The target is charged multivesicular body protein 3 from Rhabditomorpha, a member of the membrane-remodelling ESCRT-III family. The binding site is broad and mostly helical, with hydrophobic side chains set among charged ones.

The target sequence, which may cover only part of the protein: MMGLFGKKKDPKEEVRELQRKMRQEMRSLDRQVYSIQREEQKVTKEIKDAAKKGDKDVCIILAKSLIQSRKAQSKIHVSKAQINSVIMCMQEQLATMRMAGSIQKSTEVMKSMQQLVKVPEIMKTMRDMSAEMMKLGIIEEMIEDTLESVEPAGLEEKAQ

The starting design, a 93-residue minibinder with two helices: SESEDRFEELRELFEELGELLLMLVSFVINQKRDSDRAARRLRRRSRDRGEDDREDSDRVVRVYRRLVKRLIRFVVTIARIFELLHQAFEIFV

Here is the predicted structure of the unmutated complex.
Amino acid sequence: MMGLFGKKKDPKEEVRELQRKMRQEMRSLDRQVYSIQREEQKVTKEIKDAAKKGDKDVCIILAKSLIQSRKAQSKIHVSKAQINSVIMCMQEQLATMRMAGSIQKSTEVMKSMQQLVKVPEIMKTMRDMSAEMMKLGIIEEMIEDTLESVEPAGLEEKAQ
Amino acid sequence: SESEDRFEELRELFEELGELLLMLVSFVINQKRDSDRAARRLRRRSRDRGEDDREDSDRVVRVYRRLVKRLIRFVVTIARIFELLHQAFEIFV
């Protein structure tokens, strides 16, 4: 309908919204990998300049940071295909909801969902770690630095 | 069986992403701390030696901190994806 009285949230609409947000974050992740690679080039230049001056302290400090940056990126390349599989799985569940009006749960699906019991423990740990990052000011420092690199604010303009 | 295979893949994905995220969060906390220490050390060193060394140290500190900030944003984005995945599970359950 026109949604004049959008009274409650439709589970299908919730799944679509999550899919959209997840794809948006995946695109942001790709942009951030590119930004990291550009910054690594600047670090490499500073290492070369320090080596010409014989400044071993600067070389060691920057080389350690560069090695760790490359290790972090390597892990995400392995995981990106798996994240896309979750997106596809959600699309299939949305199609099932359209046909049945609700999510269909078979015995096989219920058994598979029960095998996901370990995921809630990991999510709790992730929430605790995210809170720790907030206490350390890490997230606030990042937000200050990135305001102009966010998607066109003019188009978005708080239309939410 | 196809739906069983998909949910088994999803479980493996969550376990792998969870382990990755825990490692990356520890990593960026350590990198933030290490970069702050390095900045203090380089600035103390340049204060004792001269203005040209101060300018070089400031540039190096900026480059190092910028890389660390990019890594932090990268990890926060992964944490957002993981939280979105968890919200999707709540709908399926």

Every structure here is predicted, and every verdict on binding is computed from those structures rather than measured. Each candidate is compared with the working design, the best so far. Edited residues belong to the binder, and the residues they touch belong to the target.

Would you expect changing arginine 6 to isoleucine and phenylalanine 7 to leucine to destabilise the complex? Arg6 forms a salt bridge with Glu92, and Phe7 rests against Val109, Ser112 and Met113. Yes, the complex is predicted to be less stable, so the starting design stays. Ile6 touches Gln93, while Leu7 keeps only Val109. The lost charge pair may matter, though the two edits cannot be separated here.

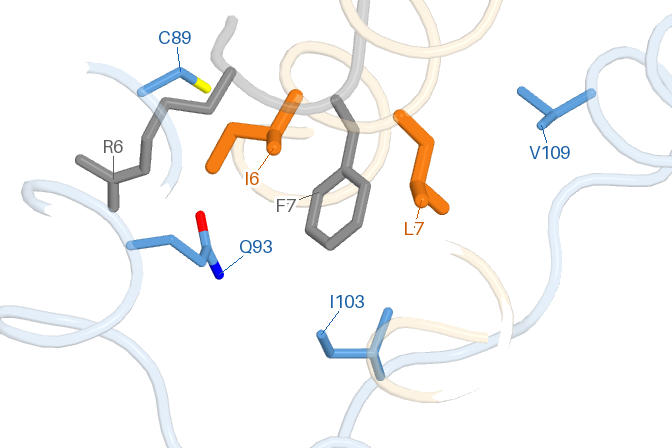
Arginine 6 to isoleucine and phenylalanine 7 to leucine near Gln93 and Val109, with the old binder laid onto the new pose, old side chains gray, new ones orange and target residues blue. Throughout, dashed lines are the polar contacts of just the one model drawn; some don't hold up in repeat predictions, and the text doesn't count them.

What does changing phenylalanine 14 to isoleucine and phenylalanine 74 to alanine do to binding? Phe14 only grazes Ile122, while Phe74 lies against Leu29, Val33 and Ile36 and makes a backbone hydrogen bond to Gln32. Predicted binding strengthens, and this becomes the working design. Ile14 reaches Val86, Ala74 hardly touches the target, and the binder's Leu10, Leu17 and Leu24 gain contacts. Shedding bulk may let the helices settle closer, but neither edit can claim the credit alone.

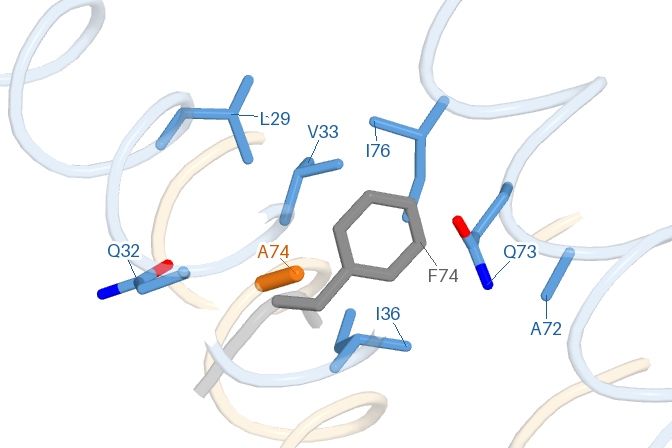
Phenylalanine 74 to alanine, beside Leu29, Gln32, Val33 and Ile36.

How does changing phenylalanine 27 to valine and glutamine 31 to serine alter the way the binder recognises the target? Phe27 spans Gln68, Lys71, Ala72 and Lys75, and Gln31 also touches Gln68. Predicted recognition is about the same, and the edits are not kept. Val27 retains all but Gln68, to which Ser31 now makes a hydrogen bond. The smaller pair seems to cover this patch adequately.

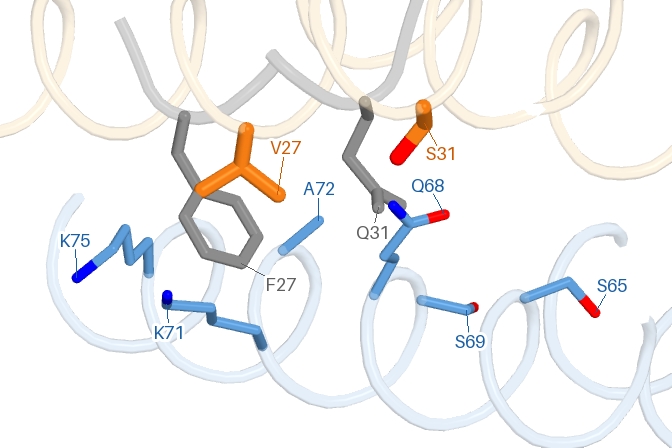
Phenylalanine 27 to valine and glutamine 31 to serine, near Gln68, Lys71, Ala72 and Lys75.

Would changing arginine 70 and phenylalanine 82 to asparagine destabilise the complex? Arg70 hydrogen-bonds to Ser35, touches Ile36 and pairs with Glu39, while Phe82 meets Ile122 and Met123. No, predicted stability stays about level, and the working design stands. Asn70 keeps only Ile36, and Asn82 has no lasting partner. New contacts from the binder's Val28 and Lys32 to target methionines may compensate.

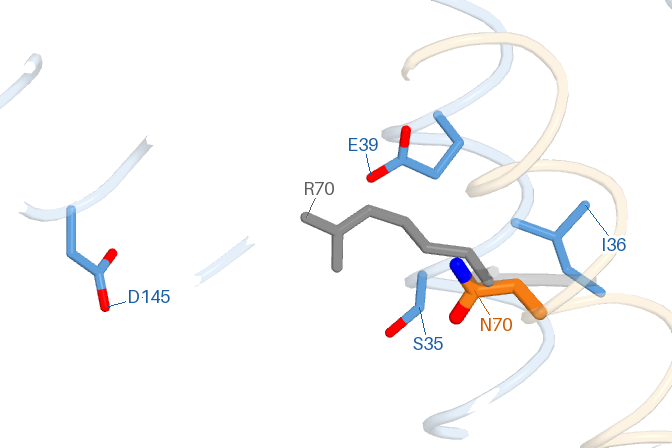
Arginine 70 to asparagine, near Ser35, Ile36 and Glu39.

What happens to binding on changing arginine 11 to glutamine and phenylalanine 89 to histidine? Both original residues touch Leu116, and Phe89 also reaches Met113. Nothing notable is predicted, so the candidate is set aside. Both replacements still meet Leu116, although His89 loses Met113. This spot apparently tolerates a more polar ring.

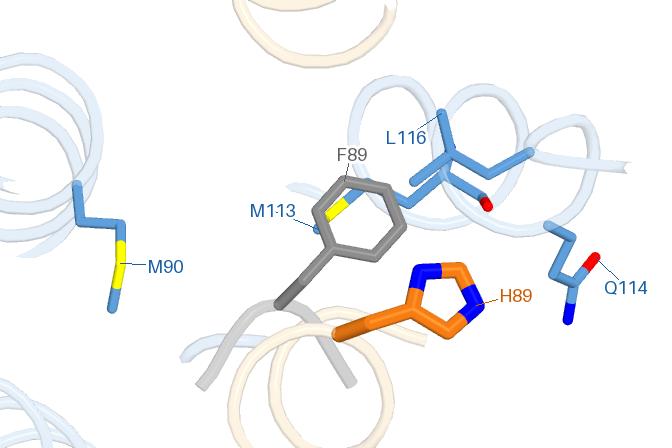
Phenylalanine 89 to histidine, near Met113 and Leu116.

How does recognition respond to changing glutamate 8 to arginine and lysine 32 to leucine? Neither original residue holds a steady contact with the target. Predicted recognition improves, and both edits join the working design. Arg8 lies against Met113, and Leu32 against Glu132 and Leu136. Nearby, the binder's Glu4 and Arg11 gain hydrogen bonds to Thr107 and the Met113 backbone. Recruiting two idle positions probably extends the interface, though their separate shares are unknown.

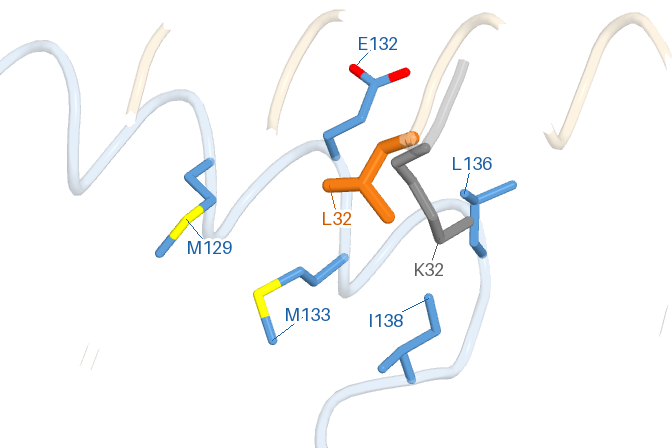
Lysine 32 to leucine, near Glu132, Met133 and Leu136.

Would you expect changing tyrosine 64 to leucine and arginine 65 to lysine to destabilise the complex? Tyr64 covers Ile61, Leu62 and Ser65, while Arg65 touches Ile138 and forms a salt bridge with Glu141. Yes, the model suggests a less stable complex, and the edits are dropped. Leu64 misses Ser65, and Lys65 makes no steady contact. Both are shorter than the residues they replace, so reach may matter here, even with the charge preserved.

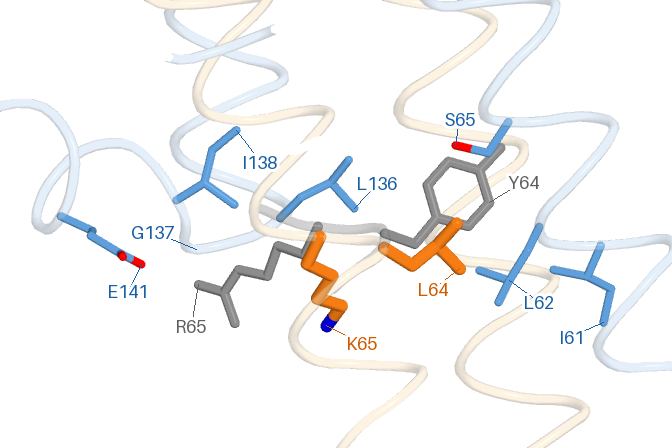
Tyrosine 64 to leucine and arginine 65 to lysine, near Ile61, Leu62, Ser65, Ile138 and Glu141.

What does changing glutamate 9 to lysine and phenylalanine 89 to proline do to binding? Glu9 touches Cys89, and Phe89 sits against Met113, Gln114 and Leu116. Predicted binding weakens sharply, and the candidate is discarded. The binder shifts on the target, with Lys9 just brushing Cys89 and Pro89 meeting Met110 and Met113. Proline cannot donate a helical backbone hydrogen bond, which could explain why this fares so differently from the histidine candidate. The charge reversal may also contribute.

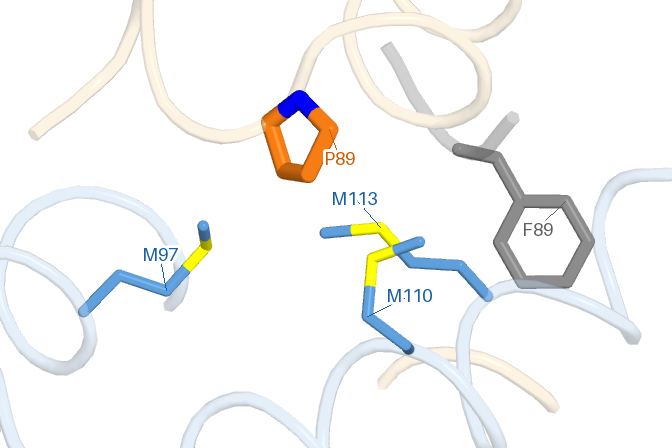
Phenylalanine 89 to proline near Met97, Met110 and Met113, with the old binder laid onto the new pose.

How does changing leucine 21 to methionine and arginine 45 to valine alter recognition? Leu21 contacts Ile122, and Arg45 forms salt bridges with Asp55 and Asp57. Recognition worsens in the prediction, so the working design stays. Met21 still meets Ile122, but Val45 scarcely reaches Asp57. The likelier cause is leaving that acidic patch without the arginine's positive charge.

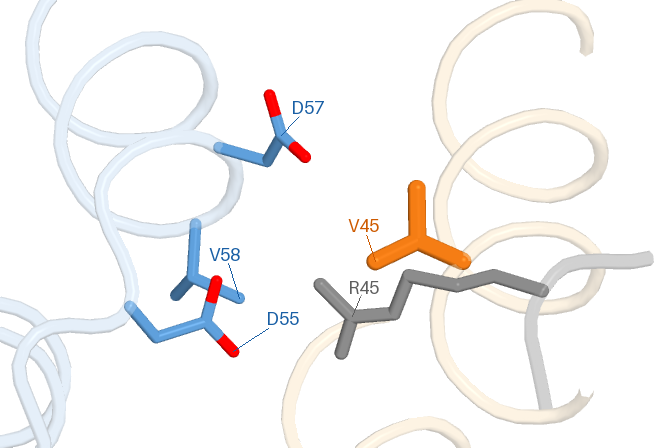
Arginine 45 to valine, near Asp55, Asp57 and Val58.

Would changing phenylalanine 7 to leucine and leucine 10 to isoleucine destabilise the complex? Phe7 now rests on Met110 and Met113, and Leu10 on Cys89 and Met90. No, computed stability is much the same, and neither edit is adopted. Ile10 keeps those partners, Leu7 turns to Gln93, and the binder's Arg6 gains contacts with Glu92 and Gln93. Leucine being tolerated here hints that Arg6 was the costlier loss in the first candidate, although the surrounding sequence differs.

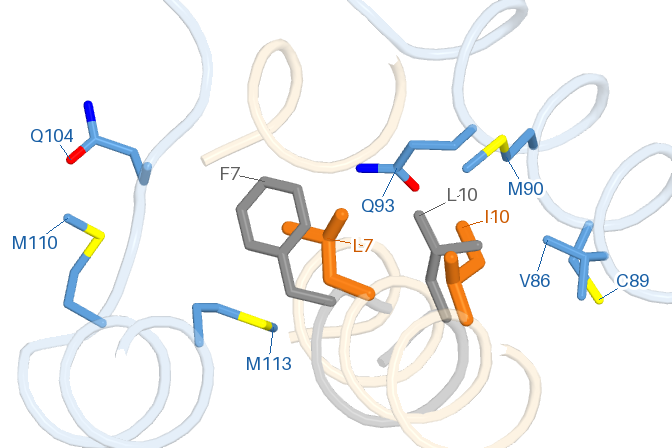
Phenylalanine 7 to leucine and leucine 10 to isoleucine, near Cys89, Met90, Gln93, Met110 and Met113.

What does changing threonine 77 to histidine and glutamine 87 to valine do to binding? Thr77 touches Glu25 and Leu29 and hydrogen-bonds to Gln32, while Gln87 lies against Leu18. Predicted binding holds steady, leaving the working design in place. His77 hydrogen-bonds to Glu25 and touches Ser28 and Leu29, and Val87 keeps Leu18. One polar interaction seems to substitute for another.

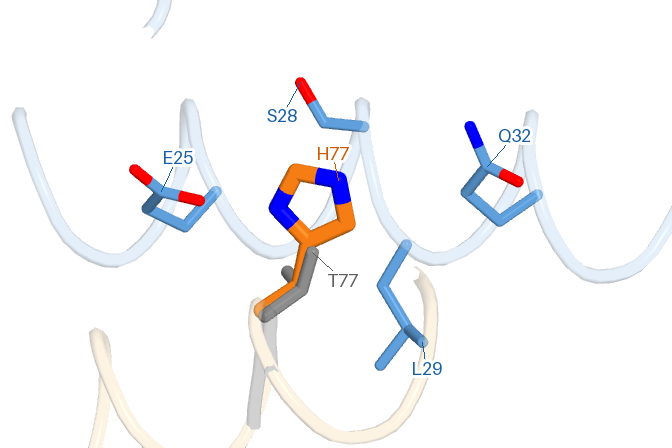
Threonine 77 to histidine, near Glu25, Ser28, Leu29 and Gln32.

How is recognition affected by changing isoleucine 14 to proline and glutamate 90 to asparagine? Ile14 sits against Val86 and Leu116, and Glu90 only skims Gln114. The model predicts poorer recognition, and the edits are left behind. Pro14 trades Val86 for Met113, while Asn90 hydrogen-bonds to Gln114. A proline inside the first helix probably distorts it, costing more than that bond returns.

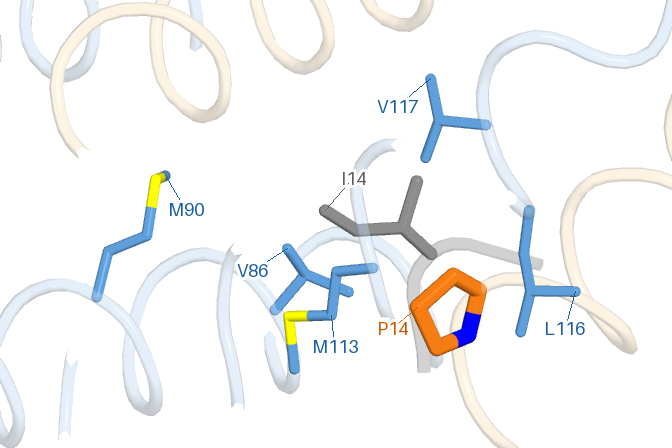
Isoleucine 14 to proline, near Val86, Met113 and Leu116.

Would you expect changing leucine 32 and isoleucine 81 to arginine to destabilise the complex? Leu32 touches Glu132 and Leu136, and Ile81 lies among Glu25, Met26 and Ile83. Yes, predicted stability falls, and the candidate is passed over. Arg32 forms a salt bridge with Glu140 and Arg81 with Glu25, but the Ile83 contact disappears and the binder moves. These partly hydrophobic sites may accommodate long, charged side chains only by disturbing the wider fit.

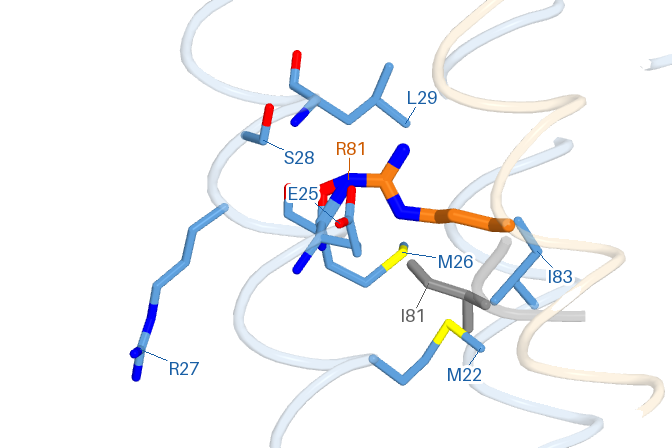
Isoleucine 81 to arginine, near Met22, Glu25, Met26 and Ile83.

What happens to binding on changing leucine 85 to isoleucine and isoleucine 91 to leucine? Leu85 meets Met22, Val86 and Met90, and Ile91 meets Pro11, Glu14 and Val15. Little changes in the prediction, so the working design remains. Ile85 loses Met90 and Leu91 loses Pro11, but their other contacts survive. Hydrophobic character may count for more than exact branching here.

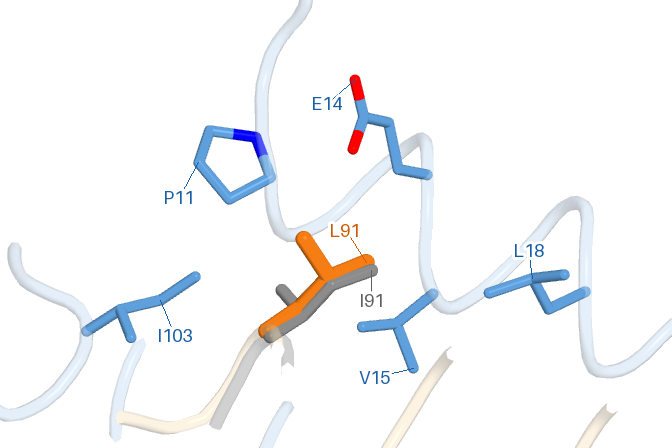
Isoleucine 91 to leucine, near Pro11, Glu14 and Val15.

How does changing valine 60 to isoleucine and histidine 86 to lysine alter recognition? Val60 touches Val58 and Leu62, and His86 touches Leu116 and Val119. Modelled recognition is essentially unchanged, and the edits are not carried forward. Both replacements keep the same partners. There seems to be room for isoleucine's extra carbon, and lysine's hydrocarbon stem may stand in for the ring.

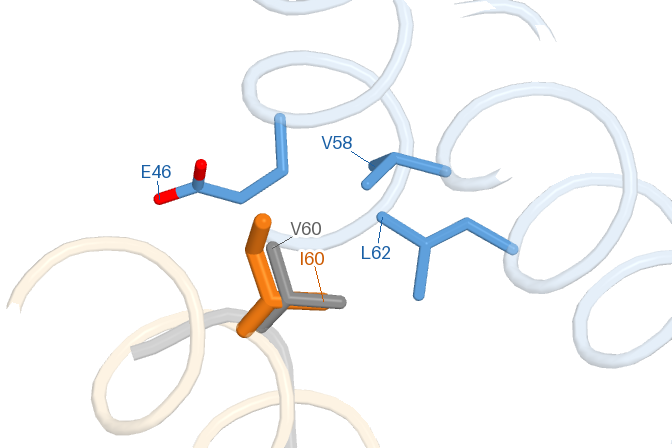
Valine 60 to isoleucine, near Glu46, Val58 and Leu62.

Would changing arginine 8 to methionine and arginine 73 to leucine destabilise the complex? Arg8 leans on Met113, while Arg73 touches Gln32 and forms a salt bridge with Asp145. No, stability is predicted to stay about the same, and the working design holds. Met8 makes only faint contact with Met113, and Leu73 moves to Met142. That hydrophobic contact may offset the lost salt bridge, and arginine at position 8 appears replaceable.

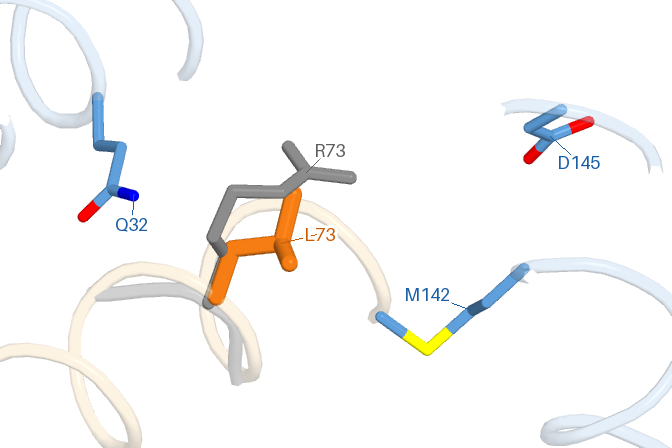
Arginine 73 to leucine, near Gln32, Met142 and Asp145.

What does changing glutamate 15 to arginine and leucine 32 to phenylalanine do to binding? Glu15 lies along Leu116, Val117 and Lys118, hydrogen-bonding to the backbone of the latter two, and Leu32 touches Glu132 and Leu136. Binding is predicted to weaken, so the edits are rejected. Phe32 adds Met133 and Ile138, but Arg15 has no stable contact. Glutamate can accept hydrogen bonds from backbone NH groups and arginine's side chain cannot, making position 15 the likelier cause, although the ring could also be too bulky.

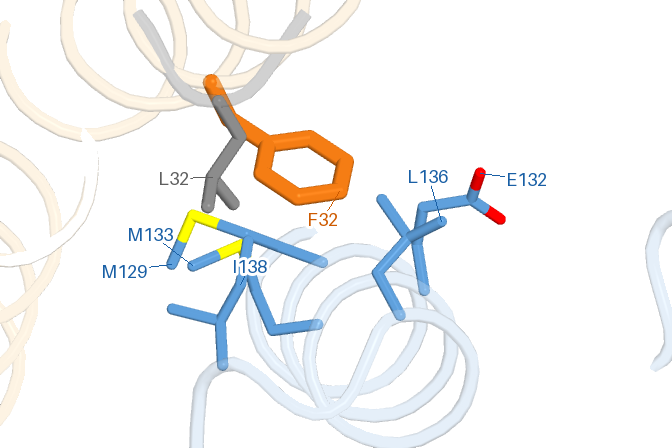
Leucine 32 to phenylalanine, near Glu132, Met133, Leu136 and Ile138.

The best design overall carries four edits: glutamate 8 to arginine, phenylalanine 14 to isoleucine, lysine 32 to leucine and phenylalanine 74 to alanine. Its interface is confidently modelled, and its predicted binding is far better than the start's.

Its sequence is: SESEDRFRELRELIEELGELLLMLVSFVINQLRDSDRAARRLRRRSRDRGEDDREDSDRVVRVYRRLVKRLIRAVVTIARIFELLHQAFEIFV

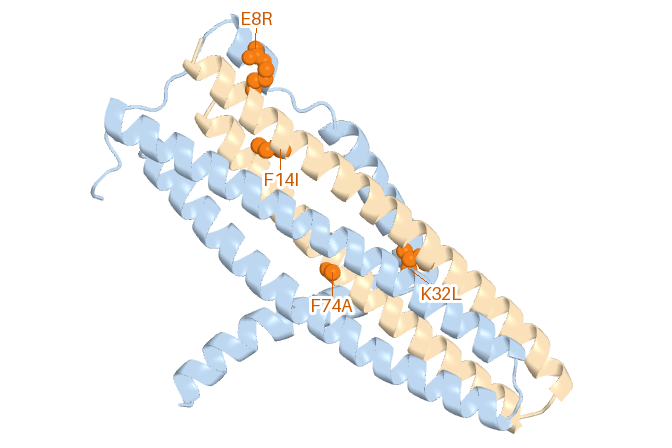
The whole final complex, with the target pale blue, the binder pale orange and side chains that differ from the start as orange spheres.

So what does this target want? Since edits came in pairs, single positions are read by inference. The predictions favor medium-sized hydrophobic side chains on the binder: isoleucine at 14 against the target's Val86 and Leu116, leucine at 32 against Leu136, and isoleucine at 81 against Met26 and Ile83. They also favor a small residue at 74, at least alongside Ile14, and tyrosine's reach at 64.

Among the binder's charged residues, the predictions favor keeping Glu15 at the target's Val117–Lys118 backbone, Arg45 beside Asp55 and Asp57, Arg65 beside Glu141, and perhaps Arg6. Binder positions 27, 31, 60, 70, 73, 77, 82, 85 and 91 look more forgiving. The models argue against proline in either helix, against arginines at 32 and 81 together, and against trusting a new salt bridge or an extra contact that comes at the expense of the overall fit.